The surface our nanobody covers is a helical patch on a four helix bundle protein from Bacteroidota, where hydrophobic side chains lie among charged ones. Every complex here is a computed model, and every outcome a prediction rather than a measurement.

Here is the target: MAKDYKELKIWQQAMDLVLMVYKATGNMPREENYGLTNQIRRAAVSIPSNIAEGESRGTKEFIQFLKIVQGSMAELETQLILTSRLNMIETNKVEDIIDFMTGVKKQTYNLINKLSKKL

And the starting nanobody: QVQLVESGGGSVQAGGSLRLSCVASGDTFSNLSTGWFRQAPGKEREGVAALNKVDSDTYYADSVKGRFTVSLDNAKNTVYLQMNSLKPEDTALYYCAASERYLQKYFPPEEYQYWGQGTQVTVSA

This is the structural model for those sequences.
Amino acid sequence: MAKDYKELKIWQQAMDLVLMVYKATGNMPREENYGLTNQIRRAAVSIPSNIAEGESRGTKEFIQFLKIVQGSMAELETQLILTSRLNMIETNKVEDIIDFMTGVKKQTYNLINKLSKKL
Amino acid sequence: QVQLVESGGGSVQAGGSLRLSCVASGDTFSNLSTGWFRQAPGKEREGVAALNKVDSDTYYADSVKGRFTVSLDNAKNTVYLQMNSLKPEDTALYYCAASERYLQKYFPPEEYQYWGQGTQVTVSA
């Protein structure tokens, strides 16, 4: 187990995910600043935030925070797909982010399983 | 460990073209951001072009915009720098560099963890 959440691969990848999301949402319609853009960015930021918070706690609590992370990734994915269907973000850019997030999802699932075996 | 090997350097007359290649081993360029840097004698190393991981967005120094193009061939795990309309001031040792991170800053050399040995480009008047 890493001694600092900053050394966790899933945290590092989640930080990259946030950067990609902020770039992809940068040209959304201004009327969405307090609507869909805000929701997408909040869902994205919650992912590395909950990894970091969960890692600073015990194993049982870390699992609970990683399950919150799974929920945030599902929310982010849904909202990104919606931007593509509304023609706010190009479909290929949304697909790039979702494909990258699939790796984060897989690593999060594997970490939950590894931690669960220690209980 | 990622290793980078540049090739394609050489001598050319002003106005000519060259294509530099950078081959990676130890990881794929789809997982890496790539930068091209150059260093002329007596000068500091400067960034000239970059390709971000995942979305493949490209960035160029003002001095090379419109003349240089960076691209990726995933099948060959090779990044190219196409250099057109070369000028004598483009004469330098050109380095390929790679980062494991999605970059916001593209030209500071400290953003890059892996470096090639460099390939010389010489542009004659």

Numbering runs sequentially along each chain. The binder reaches the patch with CDR2 and CDR3, and each mutant is built on, and compared with, the best design so far: the incumbent.

## Mutant 1: E100R/R101Q

We begin in CDR3, where Glu100 grazes the target's Lys9 and Asp16, and Arg101 brushes Asp16. The pair is predicted to be beneficial and is carried forward. Both new side chains only skim the target, and contacts shift elsewhere, leaving no clear explanation.

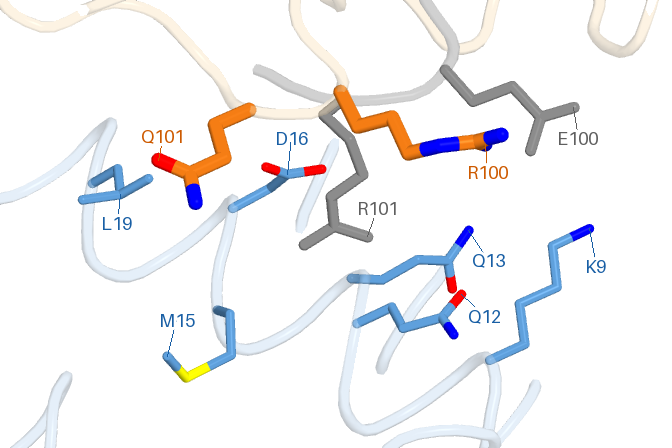
E100R/R101Q near target Lys9, Asp16 and Leu19, with old side chains gray, new ones orange and target residues blue. Throughout, dashed lines are the polar contacts of just the one model drawn; a bond that most other predictions lack is treated as absent in the text.

## Mutant 2: K53L/Y106G

Lys53 in CDR2 forms a salt bridge with target Asp16, while Tyr106 in CDR3 hydrogen-bonds to target Lys23. This mutant ranks far lower and cannot be placed reliably. Losing either polar interaction could be responsible.

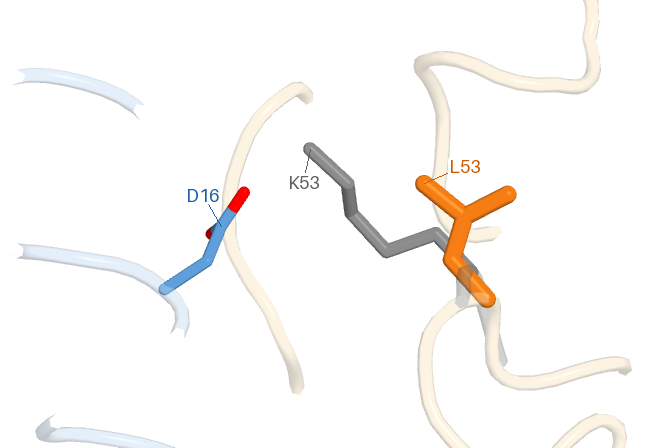
K53L overlaid on the incumbent's pose, beside target Asp16.

## Mutant 3: N52L/Q101R

Asn52 in CDR2 lightly touches target Lys23, as Gln101 does target Asp16 and Leu19. The combination is computed to be strongly unfavorable, with no dependable pose. Leucine might disturb the loop, or adjacent arginines might repel, but such faint contacts cannot tell us.

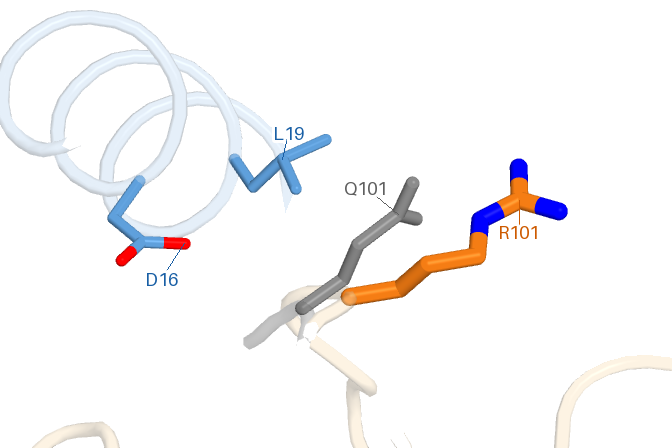
Q101R overlaid on the incumbent's pose, near target Asp16 and Leu19.

## Mutant 4: D55L

In CDR2, Asp55 rests against the target's Asp96, another acid. The mutant ranks higher and becomes the incumbent. Leu55 nestles against target Met20, Lys23, Lys93 and Ile97, probably trading charge repulsion for hydrophobic packing. Remember that a lysine offers a greasy stem below its charged tip.

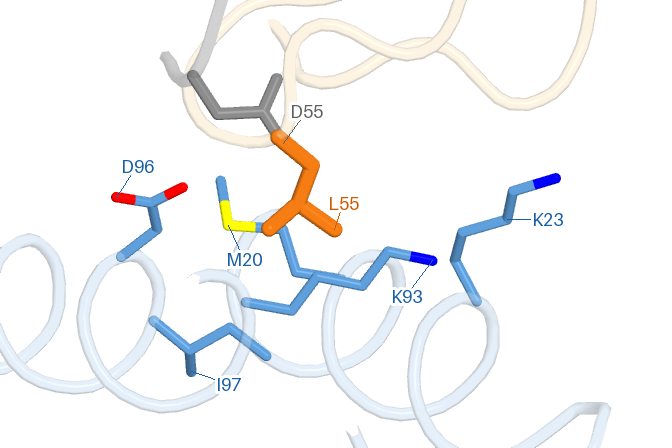
D55L among target Met20, Lys23, Lys93, Asp96 and Ile97.

## Mutant 5: Y59N/Y102R

Tyr59 in CDR2 hydrogen-bonds to target Lys23. Tyr102 in CDR3 lies across target Asp16, Leu19 and Met20, its backbone hydrogen-bonded to Asp16. Replacing both is predicted to be highly deleterious, and the pose becomes uncertain. Arginine may suit that partly hydrophobic spot poorly, though we cannot separate the mutations.

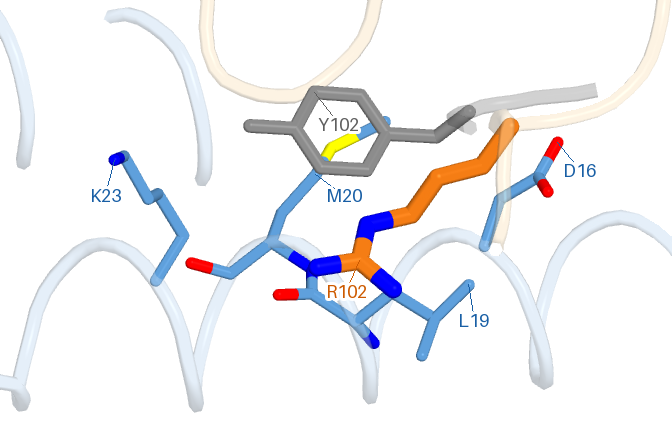
Y102R overlaid on the incumbent's pose, with target Asp16, Leu19, Met20 and Lys23.

## Mutant 6: D57N/Y102W

Now the same tyrosine, over target Leu19 and Met20, becomes tryptophan, while Asp57 in CDR2, leaning on target Lys23, loses its charge. The result ranks much lower, without a trustworthy placement. Perhaps the larger ring does not fit, or perhaps the charge matters.

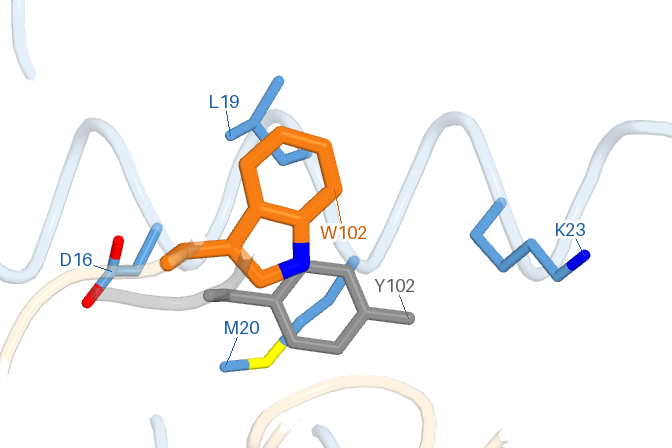
Y102W overlaid on the incumbent's pose, with target Asp16, Leu19, Met20 and Lys23.

## Mutant 7: Q104W

Gln104 in CDR3 just reaches target Leu19. Tryptophan here is computed to be favorable, and we carry it forward. It covers target Leu19, Tyr22 and Lys23, and binder Tyr106 regains a hydrogen bond to Lys23. The broad ring likely buries surface that glutamine leaves open.

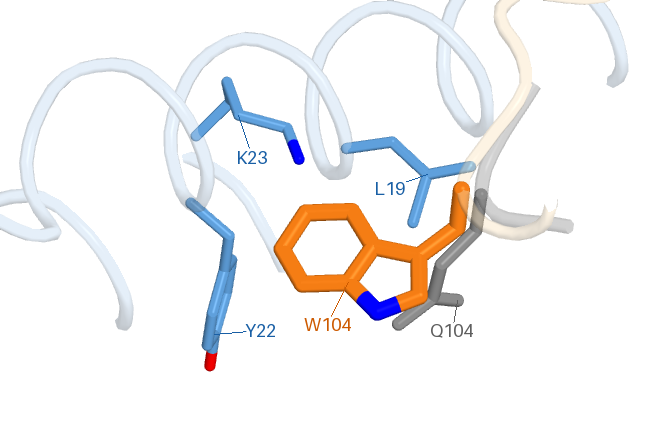
Q104W beside target Leu19, Tyr22 and Lys23.

## Mutant 8: V54A

Back in CDR2, Val54 sits against the target's Met20, Asp96 and Phe100. Alanine is predicted to be severely deleterious, and no reliable pose emerges. Removing two methyl groups plausibly leaves a hydrophobic gap.

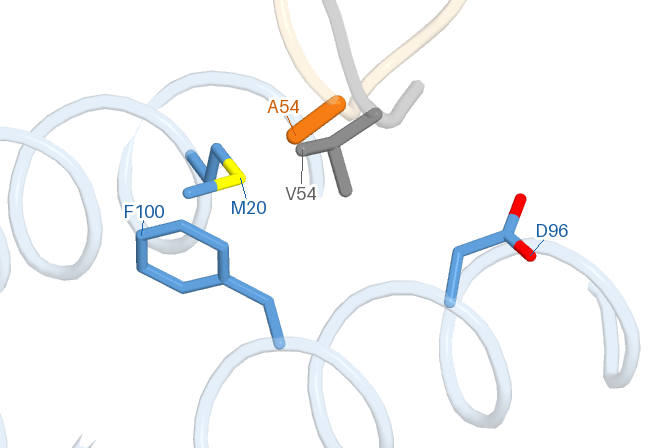
V54A overlaid on the incumbent's pose, by target Met20, Asp96 and Phe100.

## Mutant 9: R100E/Q101R

Binder Arg100 and Gln101, both grazing target Asp16, return to their starting identities. The reversal ranks higher, giving us a new incumbent. Glu100 stays peripheral, but Arg101 now hydrogen-bonds to target Gln12 and forms a salt bridge with Asp16. Context seems to matter: Leu55 and Trp104 may seat the binder so that arginine can reach its partners.

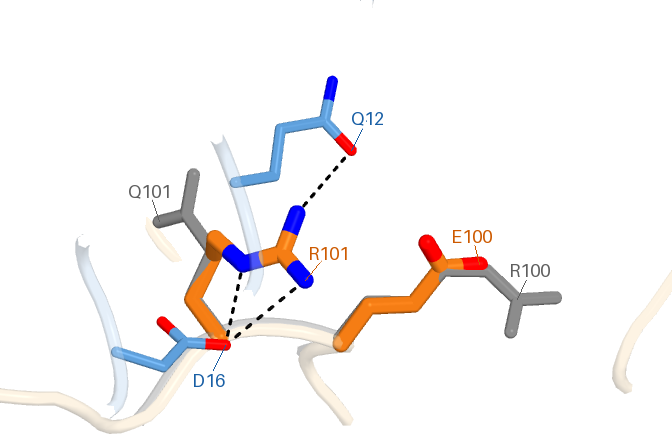
R100E/Q101R near target Gln12 and Asp16.

## Mutant 10: K53R

Lys53 now touches target Met20 while keeping its salt bridge to Asp16. Although charge is conserved, the swap is computed to be very unfavorable. Arg53 loses both contacts and lies against target Phe100 instead, suggesting that lysine's length and shape matter.

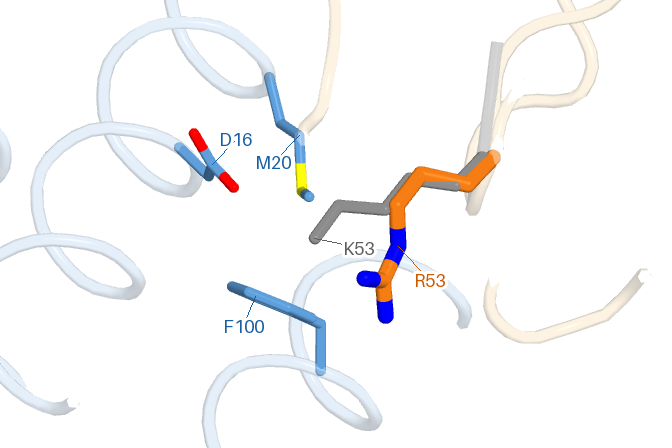
K53R with target Asp16, Met20 and Phe100.

## Mutant 11: V54F/Y59D

Val54 contacts target Met20, Asp96 and Phe100, whereas Tyr59 by now has no steady partner. This mutant ranks far lower. Phe54 keeps Met20 and Phe100 but loses Asp96, and binder Leu55 parts from target Lys23 and Ile97. The ring may displace its neighbor, though the new acid could contribute.

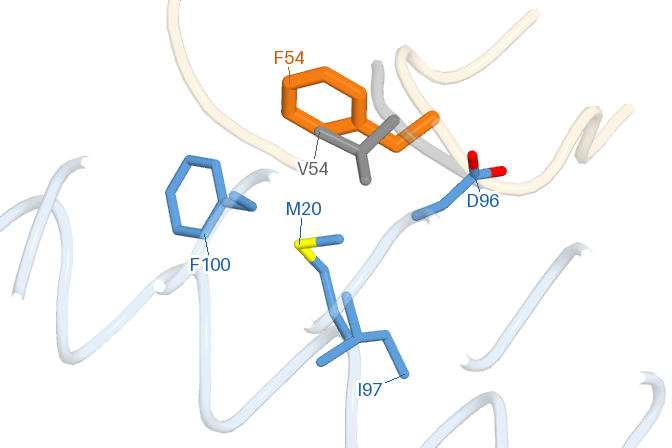
V54F among target Met20, Asp96, Ile97 and Phe100.

## Mutant 12: Y102K

Tyr102, now spanning target Asp16, Leu19, Met20 and Lys23, changes on its own. Lysine is predicted to be strongly deleterious, leaving the placement unresolved. A flexible, charged chain probably cannot reproduce the ring's packing.

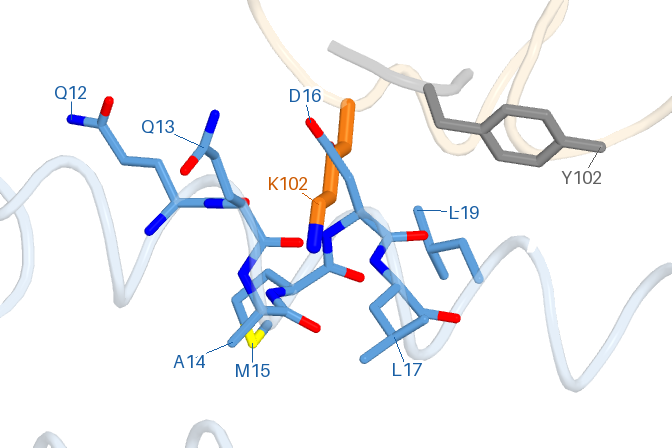
Y102K overlaid on the incumbent's pose, near target Gln12, Met15, Asp16 and Leu19.

## Mutant 13: V54L/W104I

Val54 meets target Met20, Asp96 and Phe100, and Trp104 covers target Leu19, Tyr22 and Lys23. The pair is computed to be highly unfavorable, with no convincing pose. Both replacements are hydrophobic, so shape seems important at one or both sites.

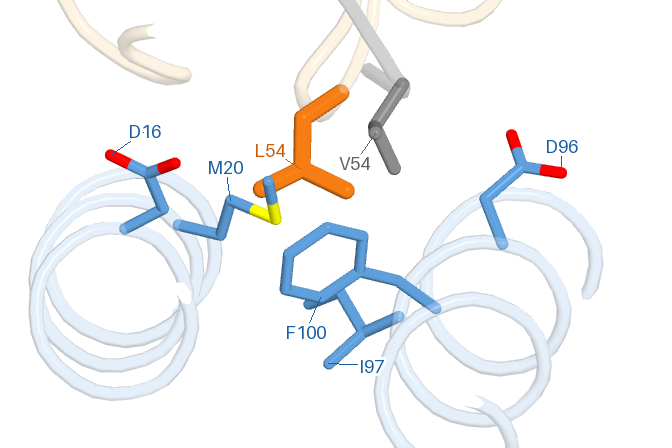
V54L overlaid on the incumbent's pose, by target Met20, Asp96 and Phe100.

## Mutant 14: Y59Q/R101K

Tyr59 lacks a steady contact, while Arg101 engages target Gln12 and Asp16. Against the incumbent, this mutant ranks much lower. Gln59 finds no lasting partner, and Lys101 merely brushes Asp16. Losing arginine's forked, hydrogen-bonding tip is the likelier cause, though it is not isolated here.

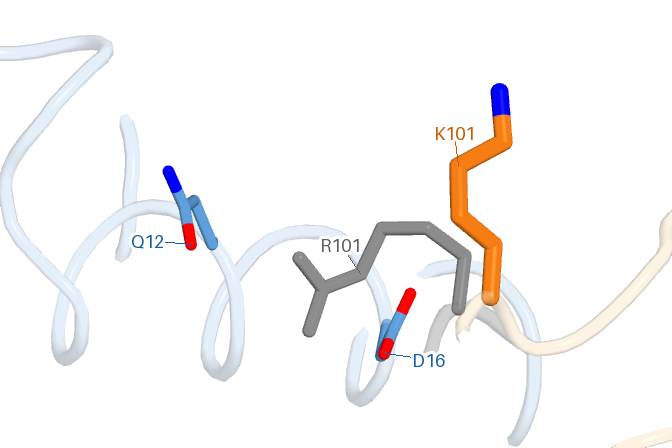
R101K beside target Gln12 and Asp16.

## Mutant 15: Y102N

Asparagine replaces Tyr102, which rests on target Asp16, Leu19, Met20 and Lys23. The mutation is predicted to be severely deleterious, and the pose is again uncertain. Asparagine could offer the same backbone hydrogen bond, so the missing ring probably explains the loss.

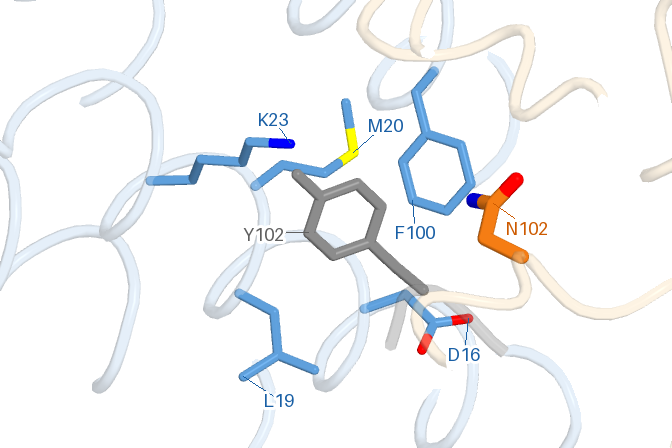
Y102N overlaid on the incumbent's pose, with target Asp16, Leu19, Met20 and Lys23.

## What this target wants

Our best design is mutant 9, which ranks far higher than the start while differing only by D55L/Q104W: QVQLVESGGGSVQAGGSLRLSCVASGDTFSNLSTGWFRQAPGKEREGVAALNKVLSDTYYADSVKGRFTVSLDNAKNTVYLQMNSLKPEDTALYYCAASERYLWKYFPPEEYQYWGQGTQVTVSA

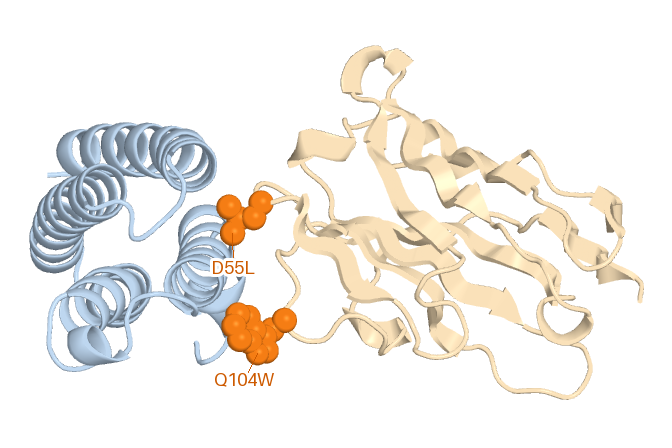
The final complex, with the target pale blue, the binder pale orange and the D55L/Q104W side chains as orange spheres.

The predictions favor a fitted hydrophobic cover around target Leu19 and Met20. From CDR2, that means compact Val54 against target Met20 and Phe100, and Leu55 reaching target Ile97. From CDR3, it means aromatic rings: Tyr102 across the center and Trp104 toward target Tyr22. Alongside, binder Lys53 and Arg101 pair with target Asp16.

The models disfavor an acid at binder position 55, next to target Asp96, as well as shrinking Val54 or giving up the ring of Tyr102. They also warn against assuming that similar residues are interchangeable: arginine is a poor stand-in for Lys53, and larger residues at 54 or 102, or lysine at 101, appear only in double mutants that rank far lower.